Researcher: What surface does this 64-residue minibinder cover on its target, a bacterial Nudix hydrolase domain-containing protein?

Target sequence: MKPIKYAIAYVIYNKDRSKFLIVQRPIDDEDLPNIWGLPAGSVKDNETYEESIIRSGEQKLGVKLEPVGFIGRDNIEREKYILHMEEYETEIITGEPKVPQPIGGTTQYQKLKWGVKSDLIDGAKKGSLCDRIYLKGVNESWQ

Starting binder: MPPIDPRFATEHERQRLARLAESRREIPDPDSPEGQRRLRMIDILYQGIAEDVEEARAAAEARQ

Modeller: It lays two helices across several strands, a loop and the start of a helix, where aromatic side chains sit among charged ones. Every structure and outcome here is computed rather than measured. The starting binder is our reference until a mutant improves on it.

Researcher: What happens with R16Q and D52S together?

Modeller: This mutant comes out far behind in the prediction. Arg16, in the binder's first helix, rests against target Tyr49 and forms a salt bridge with target Glu86. Asp52, in the second, pairs with target Arg73. Both charges disappear, and the mutant has no reliable placement.

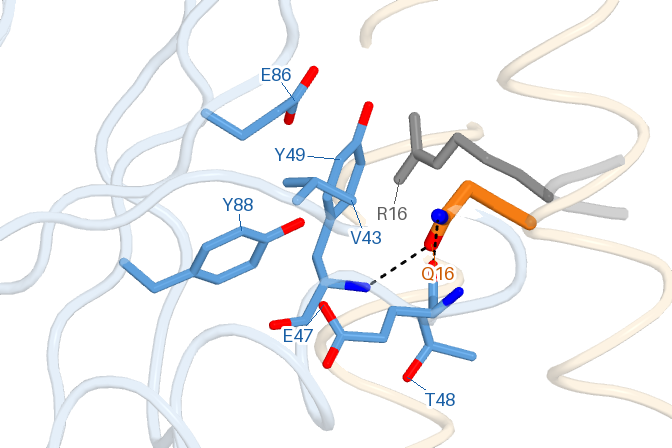
R16Q is shown with the old side chain gray, the new one orange, and target residues including Tyr49 and Glu86 blue. The close-ups each come from a single predicted structure, whose polar contacts are dashed; a bond that most other predictions lack is treated as absent in the text.

Researcher: And L20K with I44M?

Modeller: The prediction puts it far behind, with its pose uncertain. Binder Leu20, in the first helix, touches target Thr48, while Ile44, in the second, grazes target Phe70 and Tyr88. Either the added charge or the altered hydrophobic shape could be responsible.

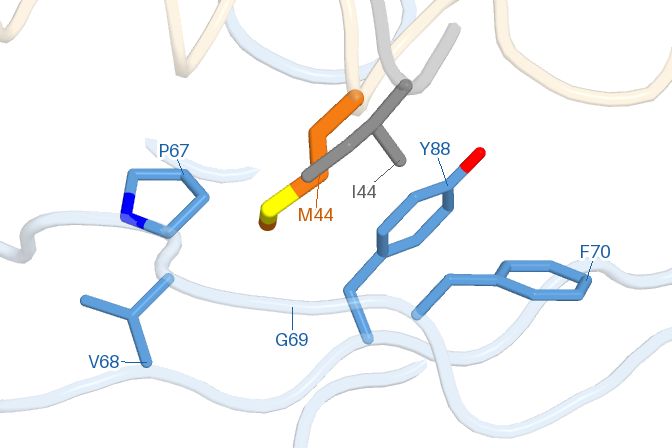
I44M is overlaid on the reference pose near target Pro67, Phe70 and Tyr88.

Researcher: What about R16L and E51N?

Modeller: That pair also comes out far behind, without a dependable pose. Neutral side chains cannot keep the salt bridges from binder Arg16 to target Glu86 and from binder Glu51 to target Arg73, and either loss might matter.

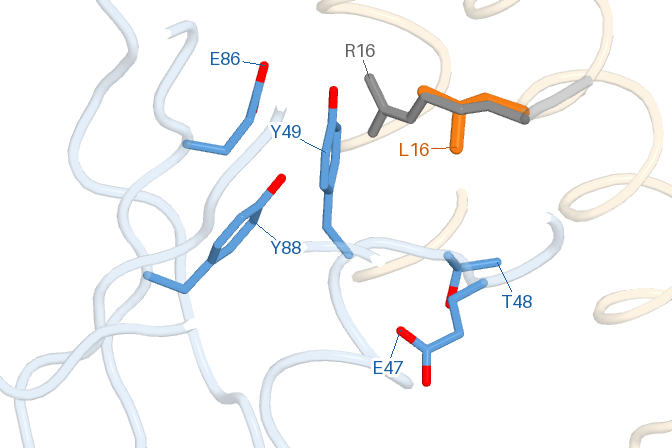
R16L appears beside target Tyr49, Glu86 and Tyr88.

Researcher: How do R16D and R37F fare?

Modeller: They land far behind in the prediction, and the binder's position is unresolved. Aspartate would bring a negative charge toward target Glu86, while phenylalanine cannot replace the salt bridge from Arg37, in the binder's second helix, to target Glu66. Both are plausible costs.

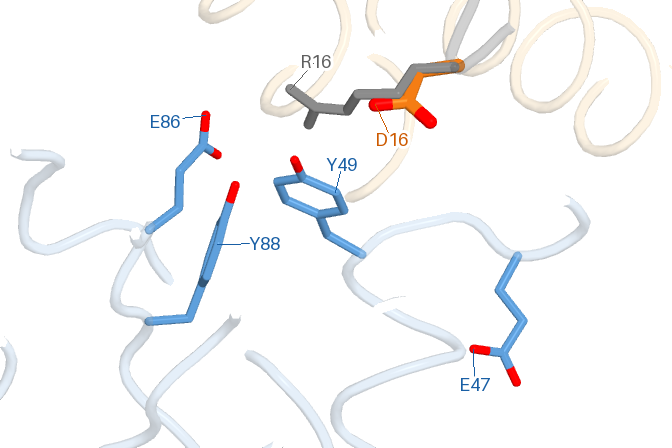
R16D is overlaid on the reference pose near target Tyr49 and Glu86.

Researcher: What does Q47E do alone?

Modeller: It comes out far behind, with no trustworthy pose. Gln47, in the binder's second helix, has no consistent target contact in the reference, so the contacts don't explain this result.

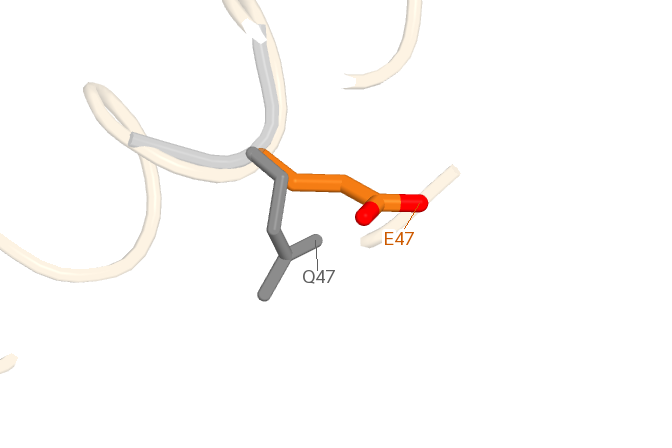
Q47E is overlaid on the reference pose, with no target residue close enough to draw.

Researcher: And R19M?

Modeller: This one falls far behind in the prediction. Arg19, in the binder's first helix, lies along target Asn46, Glu47 and Thr48, hydrogen-bonds to that asparagine's backbone and pairs with target Glu51. Methionine offers neither polar interaction, which may be why the mutant cannot be placed reliably.

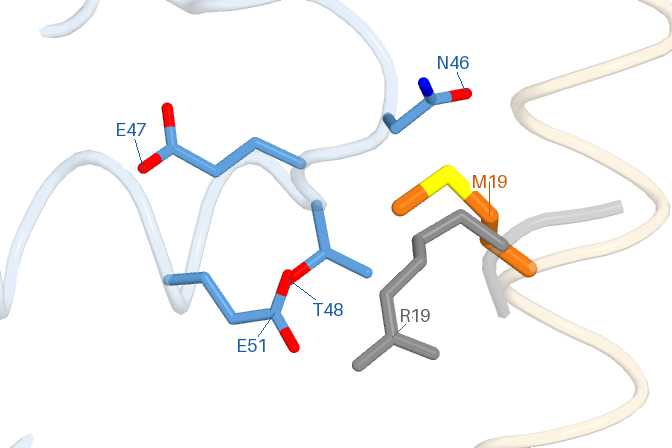
R19M is shown with target Asn46, Glu47, Thr48 and Glu51.

Researcher: What about L45I?

Modeller: It comes out far behind, its pose in doubt. Leu45, in the binder's second helix, sits against target Tyr88. Isoleucine is similarly hydrophobic but branches closer to the backbone, suggesting that shape matters here.

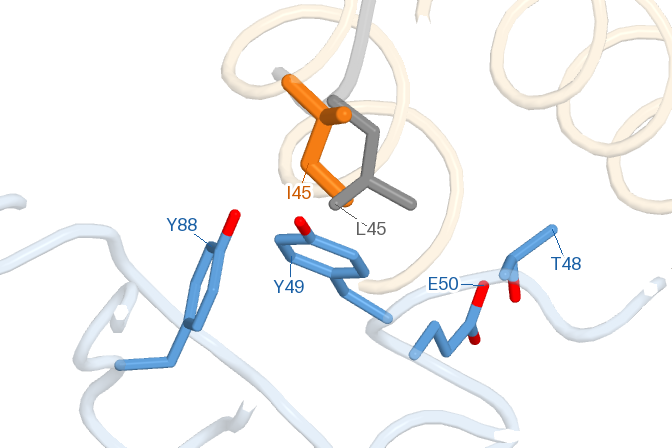
L45I appears among target Tyr49, Glu50 and Tyr88.

Researcher: How does R16Q do by itself?

Modeller: It comes out behind in the prediction. Binder Gln16 touches target Thr48 and Tyr49 and hydrogen-bonds to the backbone of target Glu47 and Tyr49, but these apparently don't compensate for the lost salt bridge to target Glu86. The setback is smaller than with D52S included, so that serine seems to add a cost in this combination.

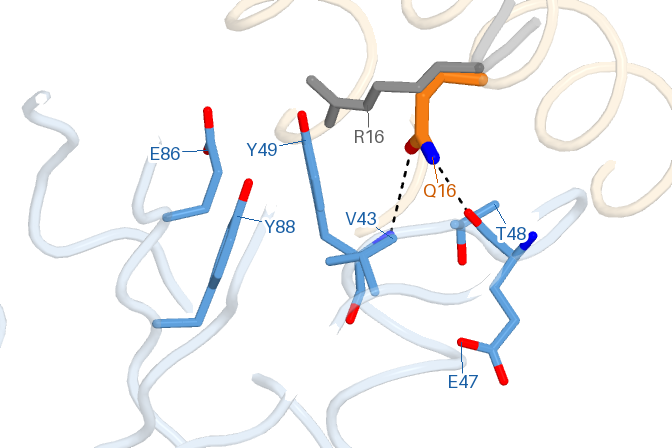
R16Q is shown near target Glu47, Thr48, Tyr49 and Glu86.

Researcher: What comes of G48S with E51L, both in the second helix?

Modeller: The prediction leaves that mutant far behind. Binder Gly48 only brushes target Arg73, whereas serine meets target Phe70 and hydrogen-bonds to target Arg73 and Glu86. Meanwhile, binder Leu51 loses glutamate's salt bridge to target Arg73 and finds no steady partner. That loss, or crowding by serine, may outweigh the new bonds.

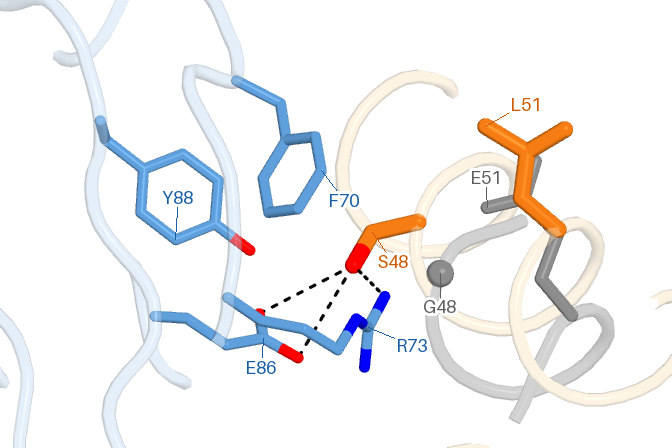
G48S and E51L appear with target Phe70, Arg73, Glu86 and Tyr88.

Researcher: And D52G?

Modeller: It comes out ahead in the prediction and becomes the reference. Binder Asp52 pairs with target Arg73 but also sits near the like charge of target Glu86. Glycine gives up the bridge, only skimming the arginine, and removes that repulsion. Elsewhere, binder Met41 gains contact with target Glu66, and binder Ile44 with target Val68 and Gly69, while the first helix loses some loop contacts. Removing the side chain may let the second helix settle better.

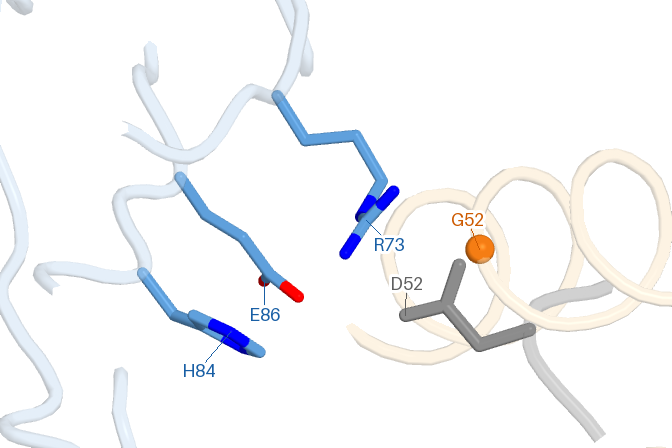
D52G is shown beside target Arg73, His84 and Glu86.

Researcher: On that reference, what do R19M and Q47N do?

Modeller: Together they come out behind. Binder Arg19 now touches only target Thr48, and methionine adds target Asn46 and Glu47. Binder Gln47 now leans on target Phe70, a contact the shorter asparagine loses. The cost could lie there or in the missing positive charge.

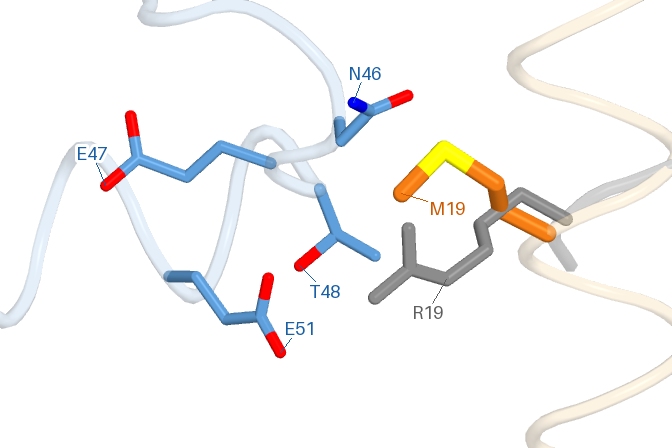
R19M appears alongside target Asn46, Glu47 and Thr48.

Researcher: What about R19K with I49V?

Modeller: The prediction puts this mutant ahead, so both mutations join D52G in the reference. Binder Lys19 keeps the positive charge and the contact with target Thr48. Val49, in the binder's second helix, grazes target Glu86 just as isoleucine does. Binder Leu45 loses contact with target Glu50, and nothing in these contacts clearly explains the gain.

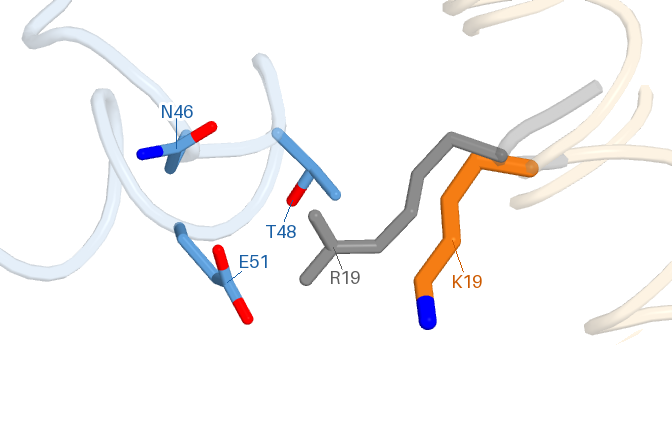
R19K is shown near target Asn46, Thr48 and Glu51.

Researcher: How does L45I fare in this background?

Modeller: It comes out behind in the prediction. Binder Leu45 nestles against target Tyr49, Pro67 and Tyr88; isoleucine keeps both tyrosines but trades the proline for target Glu50. Binder Met41 loses target Glu50, and binder Ile44 exchanges target Phe70 for Pro67. The different branching seems to disturb neighbouring packing too.

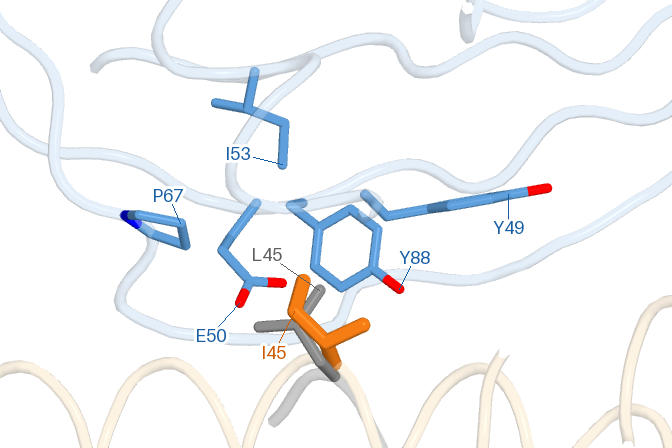
L45I appears with target Tyr49, Glu50, Pro67 and Tyr88.

Researcher: And L45G with V49P?

Modeller: That mutant ends up far behind, with no credible pose. Glycine removes the leucine's packing against target Tyr49, Pro67 and Tyr88, and proline, replacing a valine at the interface's edge, lacks the backbone hydrogen a helix normally uses. Either could destabilize the second helix.

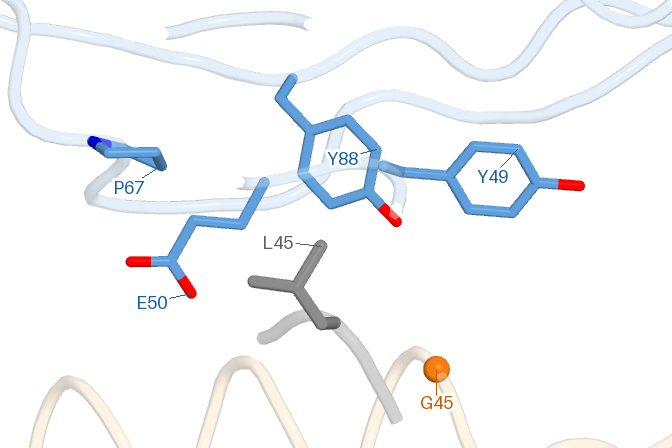
L45G is shown among target Tyr49, Glu50, Pro67 and Tyr88.

Researcher: What does G52Q do?

Modeller: It comes out far behind in the prediction, and its placement is uncertain. Binder Gly52 makes only glancing contact with target Arg73. Since neutral glutamine also fares poorly, limited room may matter here, beyond any repulsion from aspartate's charge.

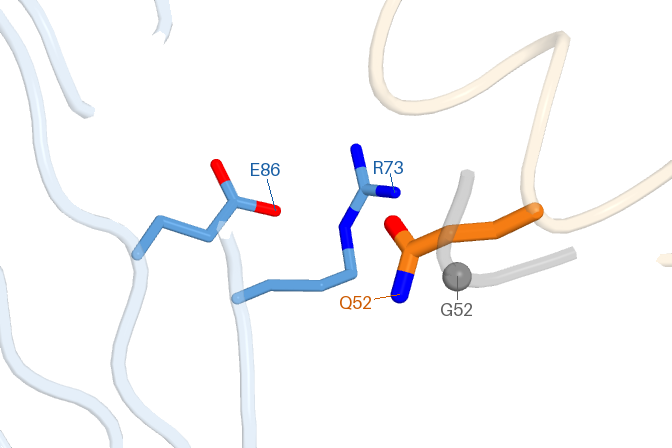
G52Q appears beside target Arg73 and Glu86.

Researcher: What about M41I and E51A?

Modeller: This pair comes out ahead in the prediction, and both are kept. Ile41, in the binder's second helix, retains methionine's contacts with target Glu50, Glu66 and Pro67. Binder Glu51 by now rests on target Phe70 without its original salt bridge, and alanine touches both target Phe70 and Arg73. Binder Ile44 gains target Pro67 and binder Leu45 regains target Glu50, although binder Glu55 comes near the like charge of target Asp74. A closer fit may explain the gain, but neither mutation can be credited alone.

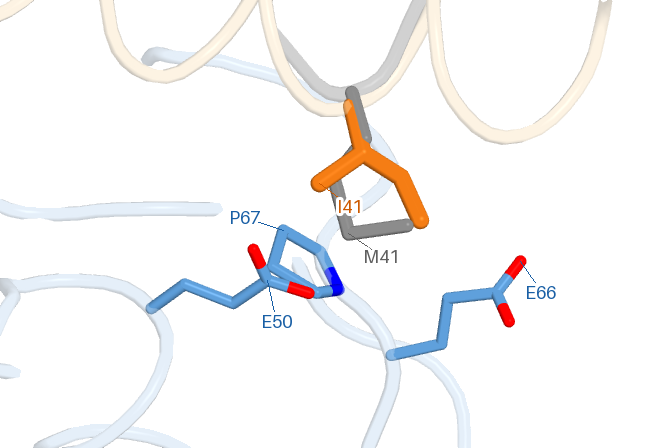
M41I is shown against target Glu50, Glu66 and Pro67.

Researcher: Which design is best overall?

Modeller: The one carrying R19K, M41I, I49V, E51A and D52G. It comes out far ahead of the starting binder, with a confidently predicted interface.

Its sequence: MPPIDPRFATEHERQRLAKLAESRREIPDPDSPEGQRRLRIIDILYQGVAAGVEEARAAAEARQ

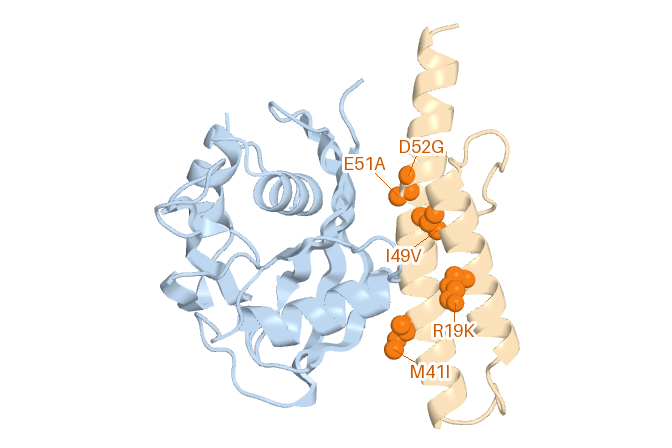
The whole final complex shows the target pale blue and the binder pale orange, with side chains that differ from the start as orange spheres.

Researcher: So what does this target want from a binder?

Modeller: The predictions favor a hydrophobic centre on the second helix. Binder Ile41, Ile44 and Leu45 together cover target Tyr49, Glu50, Tyr88 and the strand from Glu66 to Phe70, with leucine preferred over isoleucine at 45 in both backgrounds.

Around that centre, they favor complementary polar side chains. Binder Arg16 pairs with target Glu86, and binder His12 touches target Tyr6 and hydrogen-bonds to target Tyr49. Binder Arg37, Arg38 and Glu55 form salt bridges with target Glu66, Glu50 and Arg73, respectively. The best design also keeps a positive residue at binder position 19, by target Thr48, and glutamine at 47, against target Phe70.

Near target Arg73, the predictions favor small binder residues: glycine at 52 and, less certainly, alanine at 51. They argue against replacing binder Arg16, making position 47 acidic, adding bulk at 52, or combining glycine at 45 with proline at 49. Extra hydrogen bonds alone do not ensure better predicted binding, and a salt bridge can be worth giving up when its side chain otherwise suits the site poorly.